# Fitting a helical minibinder to an AIR synthase related protein

The site on this AIR synthase related protein from Bacillaceae mixes aromatic and aliphatic side chains with several arginines. A binder has to cover that greasy surface without burying charges that lack a partner. The starting design was a 63-residue minibinder with two helices.

Target sequence: MKDEFDFIEMVKPSHHNQASLILGIGDDAAVYESTPKLREVICVDTMIEGVHFTKDTLSAFQIGRKALAINVSDLAAMGAIPRFYLVSIAIPPEWNDQELADLYVGMEKLARTFNMDLIGGDTVSAKDSLVISVTAVGQVEDHVELYRSSRSWRCRFCHWLRRYVGCRARAIVKGRSEWFL

Starting binder: GRRRRDAEREARRRYAMQMVRIFINLIQVILEDNPDLSEEDREELRKAYEEGQAMLKALRKAQ

Folding the sequences together gives this model.
Amino acid sequence: MKDEFDFIEMVKPSHHNQASLILGIGDDAAVYESTPKLREVICVDTMIEGVHFTKDTLSAFQIGRKALAINVSDLAAMGAIPRFYLVSIAIPPEWNDQELADLYVGMEKLARTFNMDLIGGDTVSAKDSLVISVTAVGQVEDHVELYRSSRSWRCRFCHWLRRYVGCRARAIVKGRSEWFL
Amino acid sequence: GRRRRDAEREARRRYAMQMVRIFINLIQVILEDNPDLSEEDREELRKAYEEGQAMLKALRKAQ
């Protein structure tokens, strides 16, 4: 992207999904209202081209989707309902505008499924490898223990989520992966 | 009283549905993004997905 203003306009959402979002992308910071008696849960995960993925292992759409999915997975493991995400991205010269757009479409499509808003981030240059760091914000419901029928299934799923992340990283580094917790 | 308990029960049901929906969608992403999964791993994920769908169906009927 030629300058930061053009990129912000490309990725800026046209609507808010969360009623609690007061001020979204377009200013120095985002502003949202918390909910009394709920806890805010925040996580961040970073993916690095050549470590966690290459263009040969995932499409740009899949890279974007995965970058958000691992954050949603961490929120879900804590029992948190996702609400917002921020994207910090370092872009090397080899990534063109269409690939970057596809990456953000991958994130946005998953975010719409979970009713999340993109509320901020940062865009910088990288020399060689794309680096994407997603921060996600969610809230924990006090009554999580009261749906016991889904609890065992949720614990099994957290196991699979950790394996998904580990499997992809080892596959890139070693050419084949083993599933890990 | 009763109105407060009814509201809490409905909130718990909605929360449970949201969580199950999140996990089902994440399972789908894993299946789509990992074509090299073993058949054993794919079967485990497919079972978890089907269990999640059954839970959603049950939670909808409890309304």

All structures and outcomes here were computed, and none was measured. Each mutant was compared with the parent, meaning the best design up to that point, and all mutations were in the binder.

At the start, the binder's first helix ran from target Ile81 past Phe114 to Arg65. Its second helix lay against target Trp153 and Trp160.

## 1. Positions 27, 32 and 48

Changing isoleucine 27 to valine, glutamate 32 to arginine and alanine 48 to phenylalanine was predicted to weaken binding. Val27 still touched target Phe157, and Phe48 packed against target Trp153, Arg156, Phe157 and Trp160. However, Arg32 replaced a salt bridge to target Arg65 with a nearby like charge, and repulsion may have outweighed the added packing.

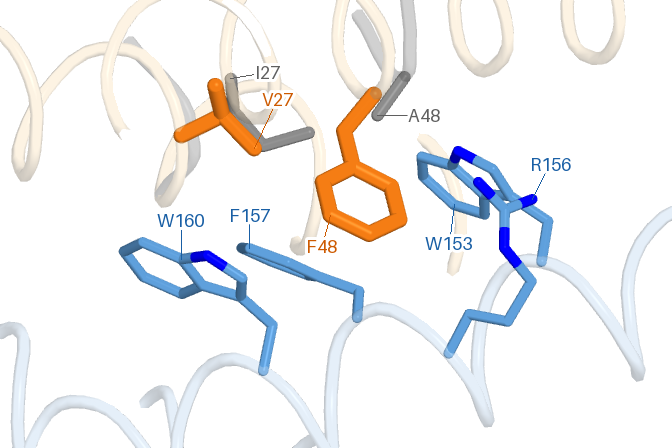
Alanine 48 to phenylalanine and isoleucine 27 to valine, with old side chains in gray, new ones in orange, and target Trp153, Arg156, Phe157 and Trp160 in blue. Throughout, dashed lines are the polar contacts of just the one model drawn; the text follows the consensus of the predictions, so the two can differ.

## 2. Positions 16, 18 and 51

With alanine 16 to proline, glutamine 18 to glutamate and glutamate 51 to tyrosine, computed binding stayed about level. The binder shifted, and Tyr51 gave up a salt bridge to target Arg156 while gaining contact with target Trp160. Glu18 only grazed target Ile81, and Pro16 made no lasting contact.

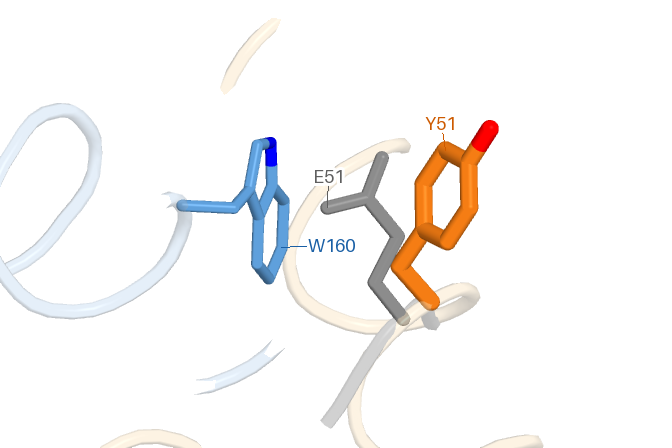
Glutamate 51 to tyrosine near target Trp160, with the old binder superimposed on the new pose.

## 3. Position 16

Alanine 16 to threonine was predicted to improve binding, and this mutant became the parent. Alanine had made no lasting contact, whereas threonine brushed target Leu146, which binder Tyr15 now also reached. The larger side chain may have helped settle this end of the helix, although its own contact was marginal.

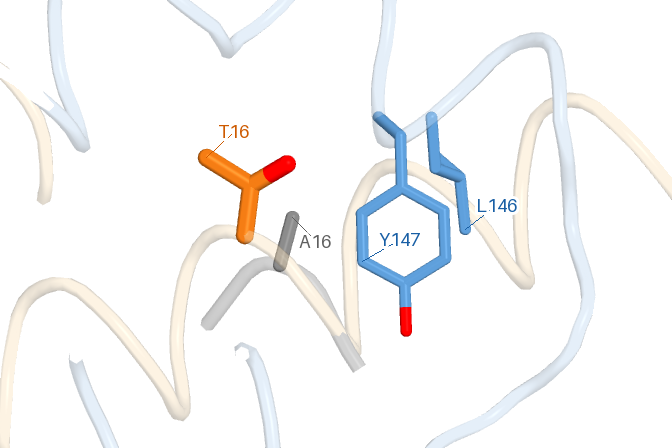
Alanine 16 to threonine beside target Leu146 and Tyr147.

## 4. Positions 32 and 48

Glutamate 32 to glutamine with alanine 48 to aspartate left predicted binding essentially unchanged. In a shifted pose, Gln32 held target Arg65 by a hydrogen bond instead of a salt bridge, while Asp48 paired with target Arg163. The new ion pair may have offset the lost one.

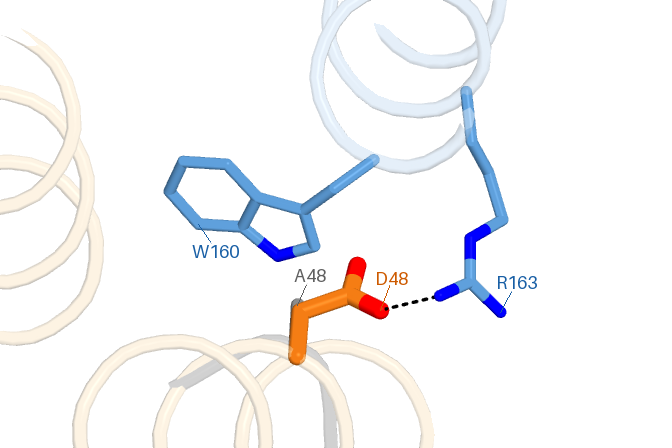
Alanine 48 to aspartate near target Trp160 and Arg163, with the old binder superimposed on the new pose.

## 5. Positions 26 and 33

Computed binding went down sharply with leucine 26 to lysine and aspartate 33 to asparagine, and no reliable complex emerged. Leu26 had sat among target Ala69, Val72, Ser73, Phe114 and Leu161, a mostly nonpolar hollow likely to disfavor a charge. Asparagine also lacked the charge with which Asp33 had paired with target Arg65, so either mutation could have contributed.

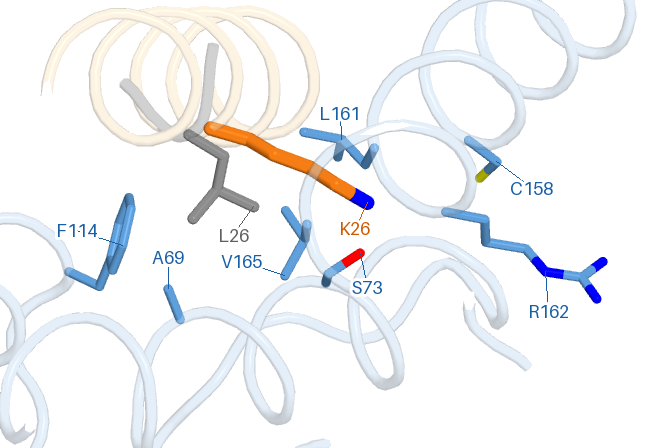
Leucine 26 to lysine, superimposed on the earlier pose, among target residues including Ala69, Ser73, Phe114 and Leu161.

## 6. Positions 29 and 45

The mutant carrying valine 29 to glutamine and leucine 45 to isoleucine was expected to be a much weaker binder. It could not be placed with confidence. Val29 had rested against target Arg65, and Leu45 against target Trp160 and Tyr164. Added polarity at the first position or altered branching at the second may have disturbed that fit.

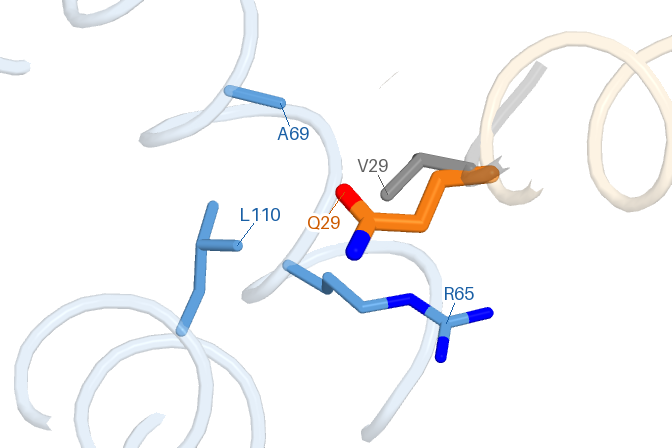
Valine 29 to glutamine near target Arg65, Ala69 and Leu110.

## 7. Positions 24, 26 and 48

Isoleucine 24 to tryptophan, leucine 26 to tryptophan and alanine 48 to histidine together were predicted to impair binding. Trp26 kept leucine's neighbors and added target Phe157 and Val165, His48 met target Arg156 and Phe157, and Trp24 found no lasting partner. Meanwhile, binder Tyr15 lost target Ile81 and binder Met19 lost target Ala76, suggesting that the extra bulk disturbed packing along the helix.

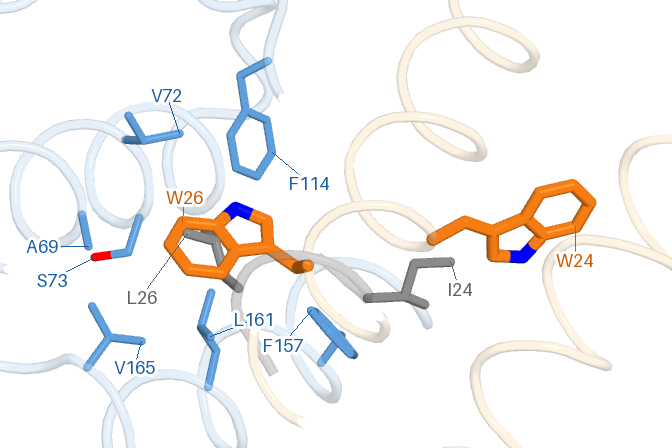
Leucine 26 to tryptophan and isoleucine 24 to tryptophan, with target residues including Val72, Phe114, Phe157 and Leu161.

## 8. Positions 15, 18 and 22

Computed binding went up with tyrosine 15 to phenylalanine, glutamine 18 to glutamate and isoleucine 22 to valine, and all three were carried forward. Without the hydroxyl, residue 15 lost its hydrogen bond to the backbone of target Gly79, but the ring lay against target Leu38, Ile81, Gln139, Val140 and Glu141. Glu18 kept target Ile81, and Val22 kept target Pro82 and Phe114.

The pose also moved, bringing binder Val29 onto target Leu110 and Phe114. Better nonpolar packing was a plausible cause, but no single mutation could be credited.

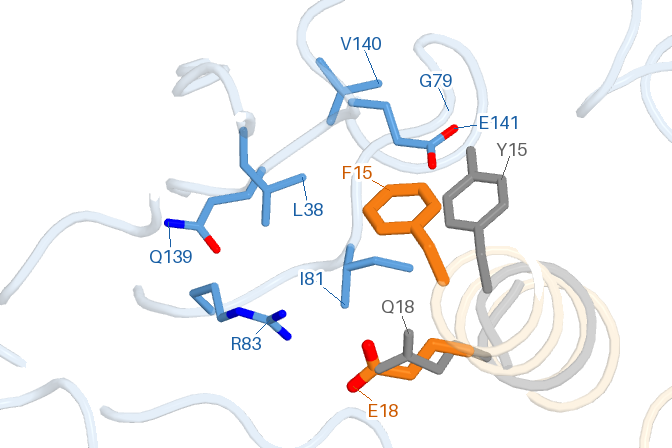
Tyrosine 15 to phenylalanine and glutamine 18 to glutamate, with target residues including Leu38, Ile81, Gln139, Val140 and Glu141.

## 9. Position 26

The leucine 26 to tyrosine mutant was predicted to bind worse. Tyrosine kept the contacts with target Ser73 and Phe114 and added a hydrogen bond to the serine. Yet the binder shifted and its Met19 left target Ala80, so the ring probably suited this hollow less well than leucine.

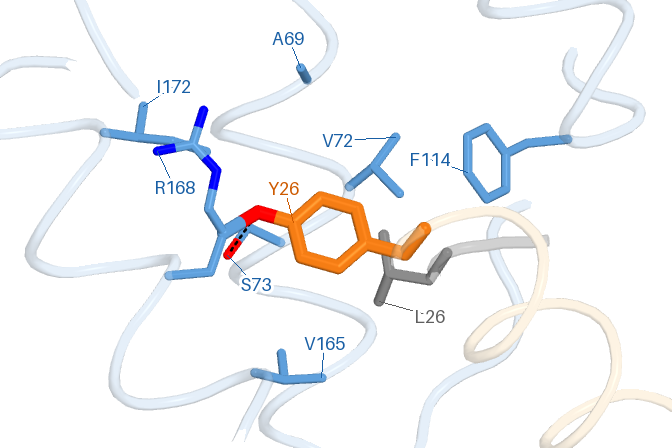
Leucine 26 to tyrosine among target residues including Ala69, Val72, Ser73 and Phe114.

## 10. Positions 15, 29 and 30

Phenylalanine 15 to lysine, valine 29 to leucine and isoleucine 30 to leucine were predicted to weaken binding greatly. Of the ring's former partners, Lys15 retained only target Glu141. Leu29 exchanged target Phe114 for Arg65, while Leu30 stayed on target Tyr164. The pose changed, and binder Glu32 lost its salt bridge to target Arg65. Both ends of the contact surface therefore appeared to suffer.

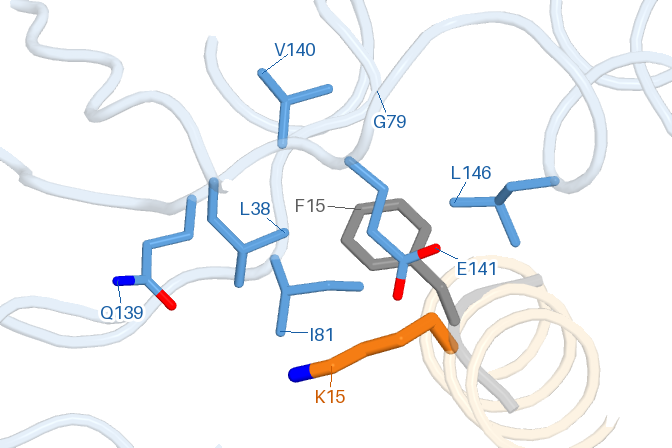
Phenylalanine 15 to lysine, with target residues including Leu38, Ile81 and Glu141.

## 11. Positions 26 and 30

With leucine 26 to threonine and isoleucine 30 to phenylalanine, computed binding went down. In the altered pose, Thr26 touched target Ser73 and Phe157 but no longer Phe114, and residue 30 moved from target Tyr164 to Trp153. Threonine may have been too short and polar to replace leucine, though the new ring could also have displaced the helix.

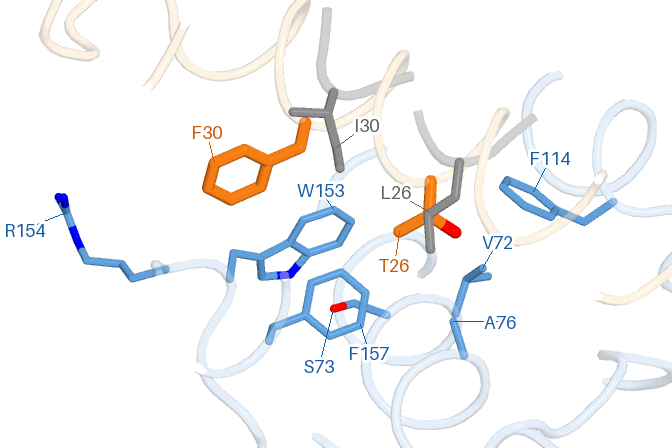
Leucine 26 to threonine and isoleucine 30 to phenylalanine, with target residues including Ser73, Phe114, Trp153 and Phe157.

## 12. Positions 29, 32 and 41

Combining valine 29 to alanine, glutamate 32 to proline and aspartate 41 to glutamate was predicted to impair binding severely. The placement became uncertain. Alanine offered less surface for target Leu110 and Phe114, while proline removed a charged partner of target Arg65 and may have distorted the helix. Asp41 had only skimmed target Tyr164.

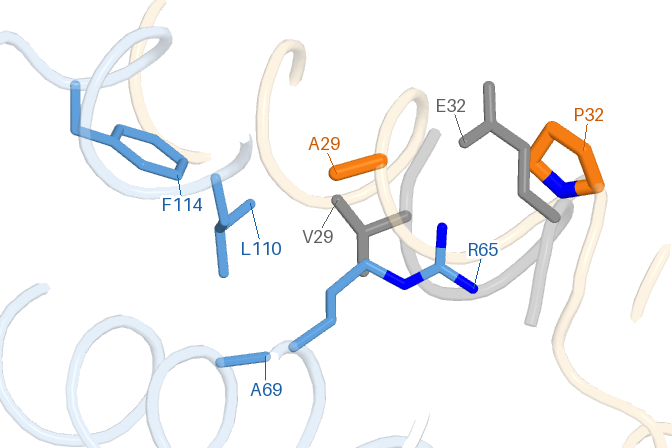
Valine 29 to alanine and glutamate 32 to proline near target Arg65, Ala69, Leu110 and Phe114.

## 13. Positions 19 and 23

Methionine 19 to phenylalanine with phenylalanine 23 to valine was predicted to strengthen binding, giving a new parent. Phe19 kept methionine's contacts with target Gly79, Ala80 and Ile81 and added Ala76 and Cys158. Val23 let go of target Ala76 and Leu161 but stayed on Phe157. In effect, the ring moved back one helical turn, and the smaller valine may have made room for it. Neither mutation was tried alone.

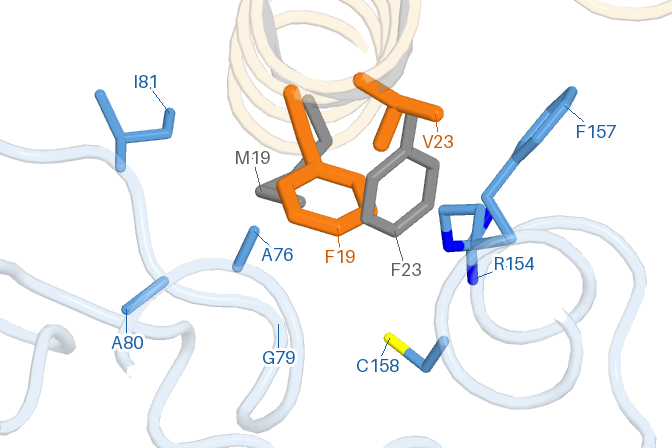
Methionine 19 to phenylalanine and phenylalanine 23 to valine, with target residues including Ala76, Ile81, Phe157 and Cys158.

## 14. Position 48

Alanine 48 to phenylalanine, this time alone, made little difference to computed binding. Alanine had touched only target Trp160, and the ring added target Trp153, Arg156 and Phe157. The contacts did not explain why this brought no gain.

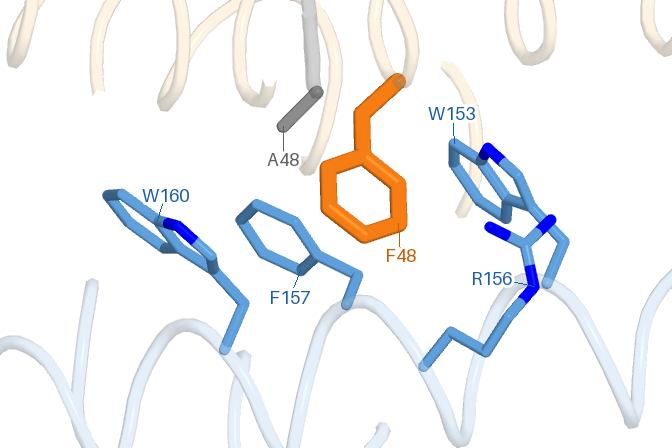
Alanine 48 to phenylalanine beside target Trp153, Arg156, Phe157 and Trp160.

## 15. Position 55

The methionine 55 to aspartate mutant was predicted to bind about as well as the parent. Aspartate stayed against target Trp153 and added a hydrogen bond to it, suggesting that this position tolerated either polar or nonpolar chemistry.

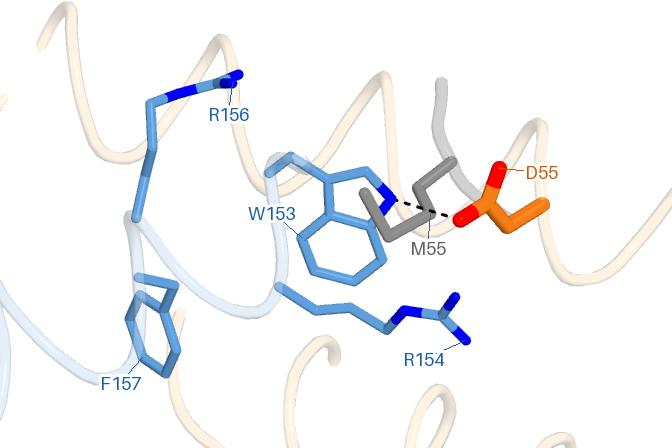
Methionine 55 to aspartate near target Trp153, Arg154, Arg156 and Phe157.

## 16. Position 59

Computed binding held steady with leucine 59 to phenylalanine. Neither side chain made lasting contact with the target, so the position probably lay outside the interface.

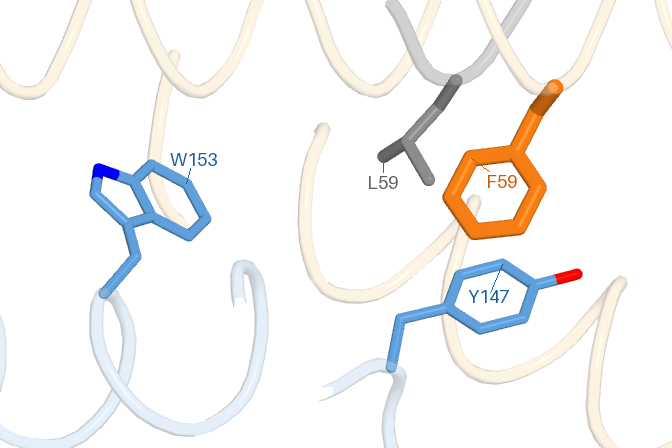
Leucine 59 to phenylalanine, with target Tyr147 and Trp153.

## 17. Positions 15, 22 and 33

The mutant with phenylalanine 15 to alanine, valine 22 to arginine and aspartate 33 to asparagine was expected to be a far weaker binder. No dependable pose was found. The mutations removed the ring beside target Leu38 and Ile81, put a charge where valine had met target Pro82 and Phe114, and neutralized a partner of target Arg65. Their separate costs could not be told apart.

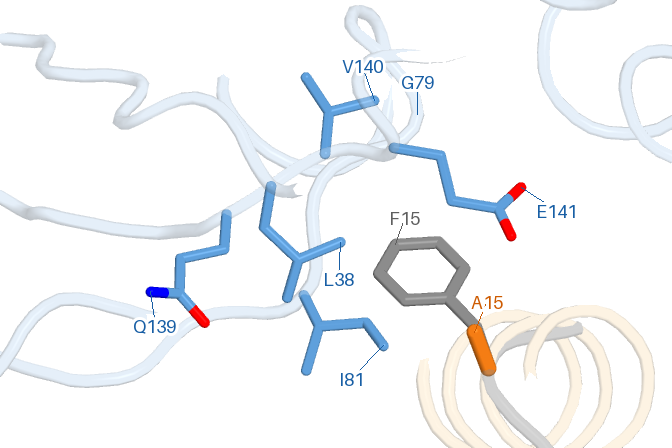
Phenylalanine 15 to alanine, superimposed on the earlier pose, with target residues including Leu38, Ile81 and Val140.

## What the predictions favored

The best design was mutant 13, which was predicted to bind far better than the start and had a confidently modelled interface. It carried Phe15, Thr16, Glu18, Phe19, Val22 and Val23, all in the first helix.

Final binder: GRRRRDAEREARRRFTMEFVRVVINLIQVILEDNPDLSEEDREELRKAYEEGQAMLKALRKAQ

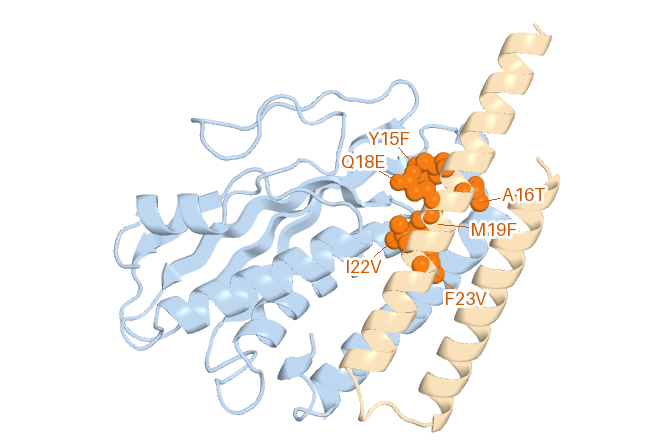
The final complex, with the target in pale blue, the binder in pale orange and side chains that differ from the start as orange spheres.

The predictions favored a nonpolar stripe along the binder's first helix, with side chains sized to their sites. Phenylalanine suited position 15, beside target Leu38 and Ile81. It also suited position 19, over target Ala76 and Gly79, when paired with valine at 23. Valine at 22 and 29 and leucine at 26 surrounded target Phe114, while Glu32 and Asp33 paired with target Arg65. Threonine was preferred to alanine at 16. Most of these preferences came from combined mutations, so the individual roles remained inferences.

Every mutant that replaced Leu26 or Val29 was predicted to bind worse. So were those that put a positive charge at 15, 22 or 32, removed the ring at 15, put proline at 32 or neutralized Asp33, although each carried other mutations too. The second helix covered target Trp153 and Trp160 and tolerated single changes at 48, 55 and 59, but extra bulk or a new hydrogen bond there brought no predicted gain.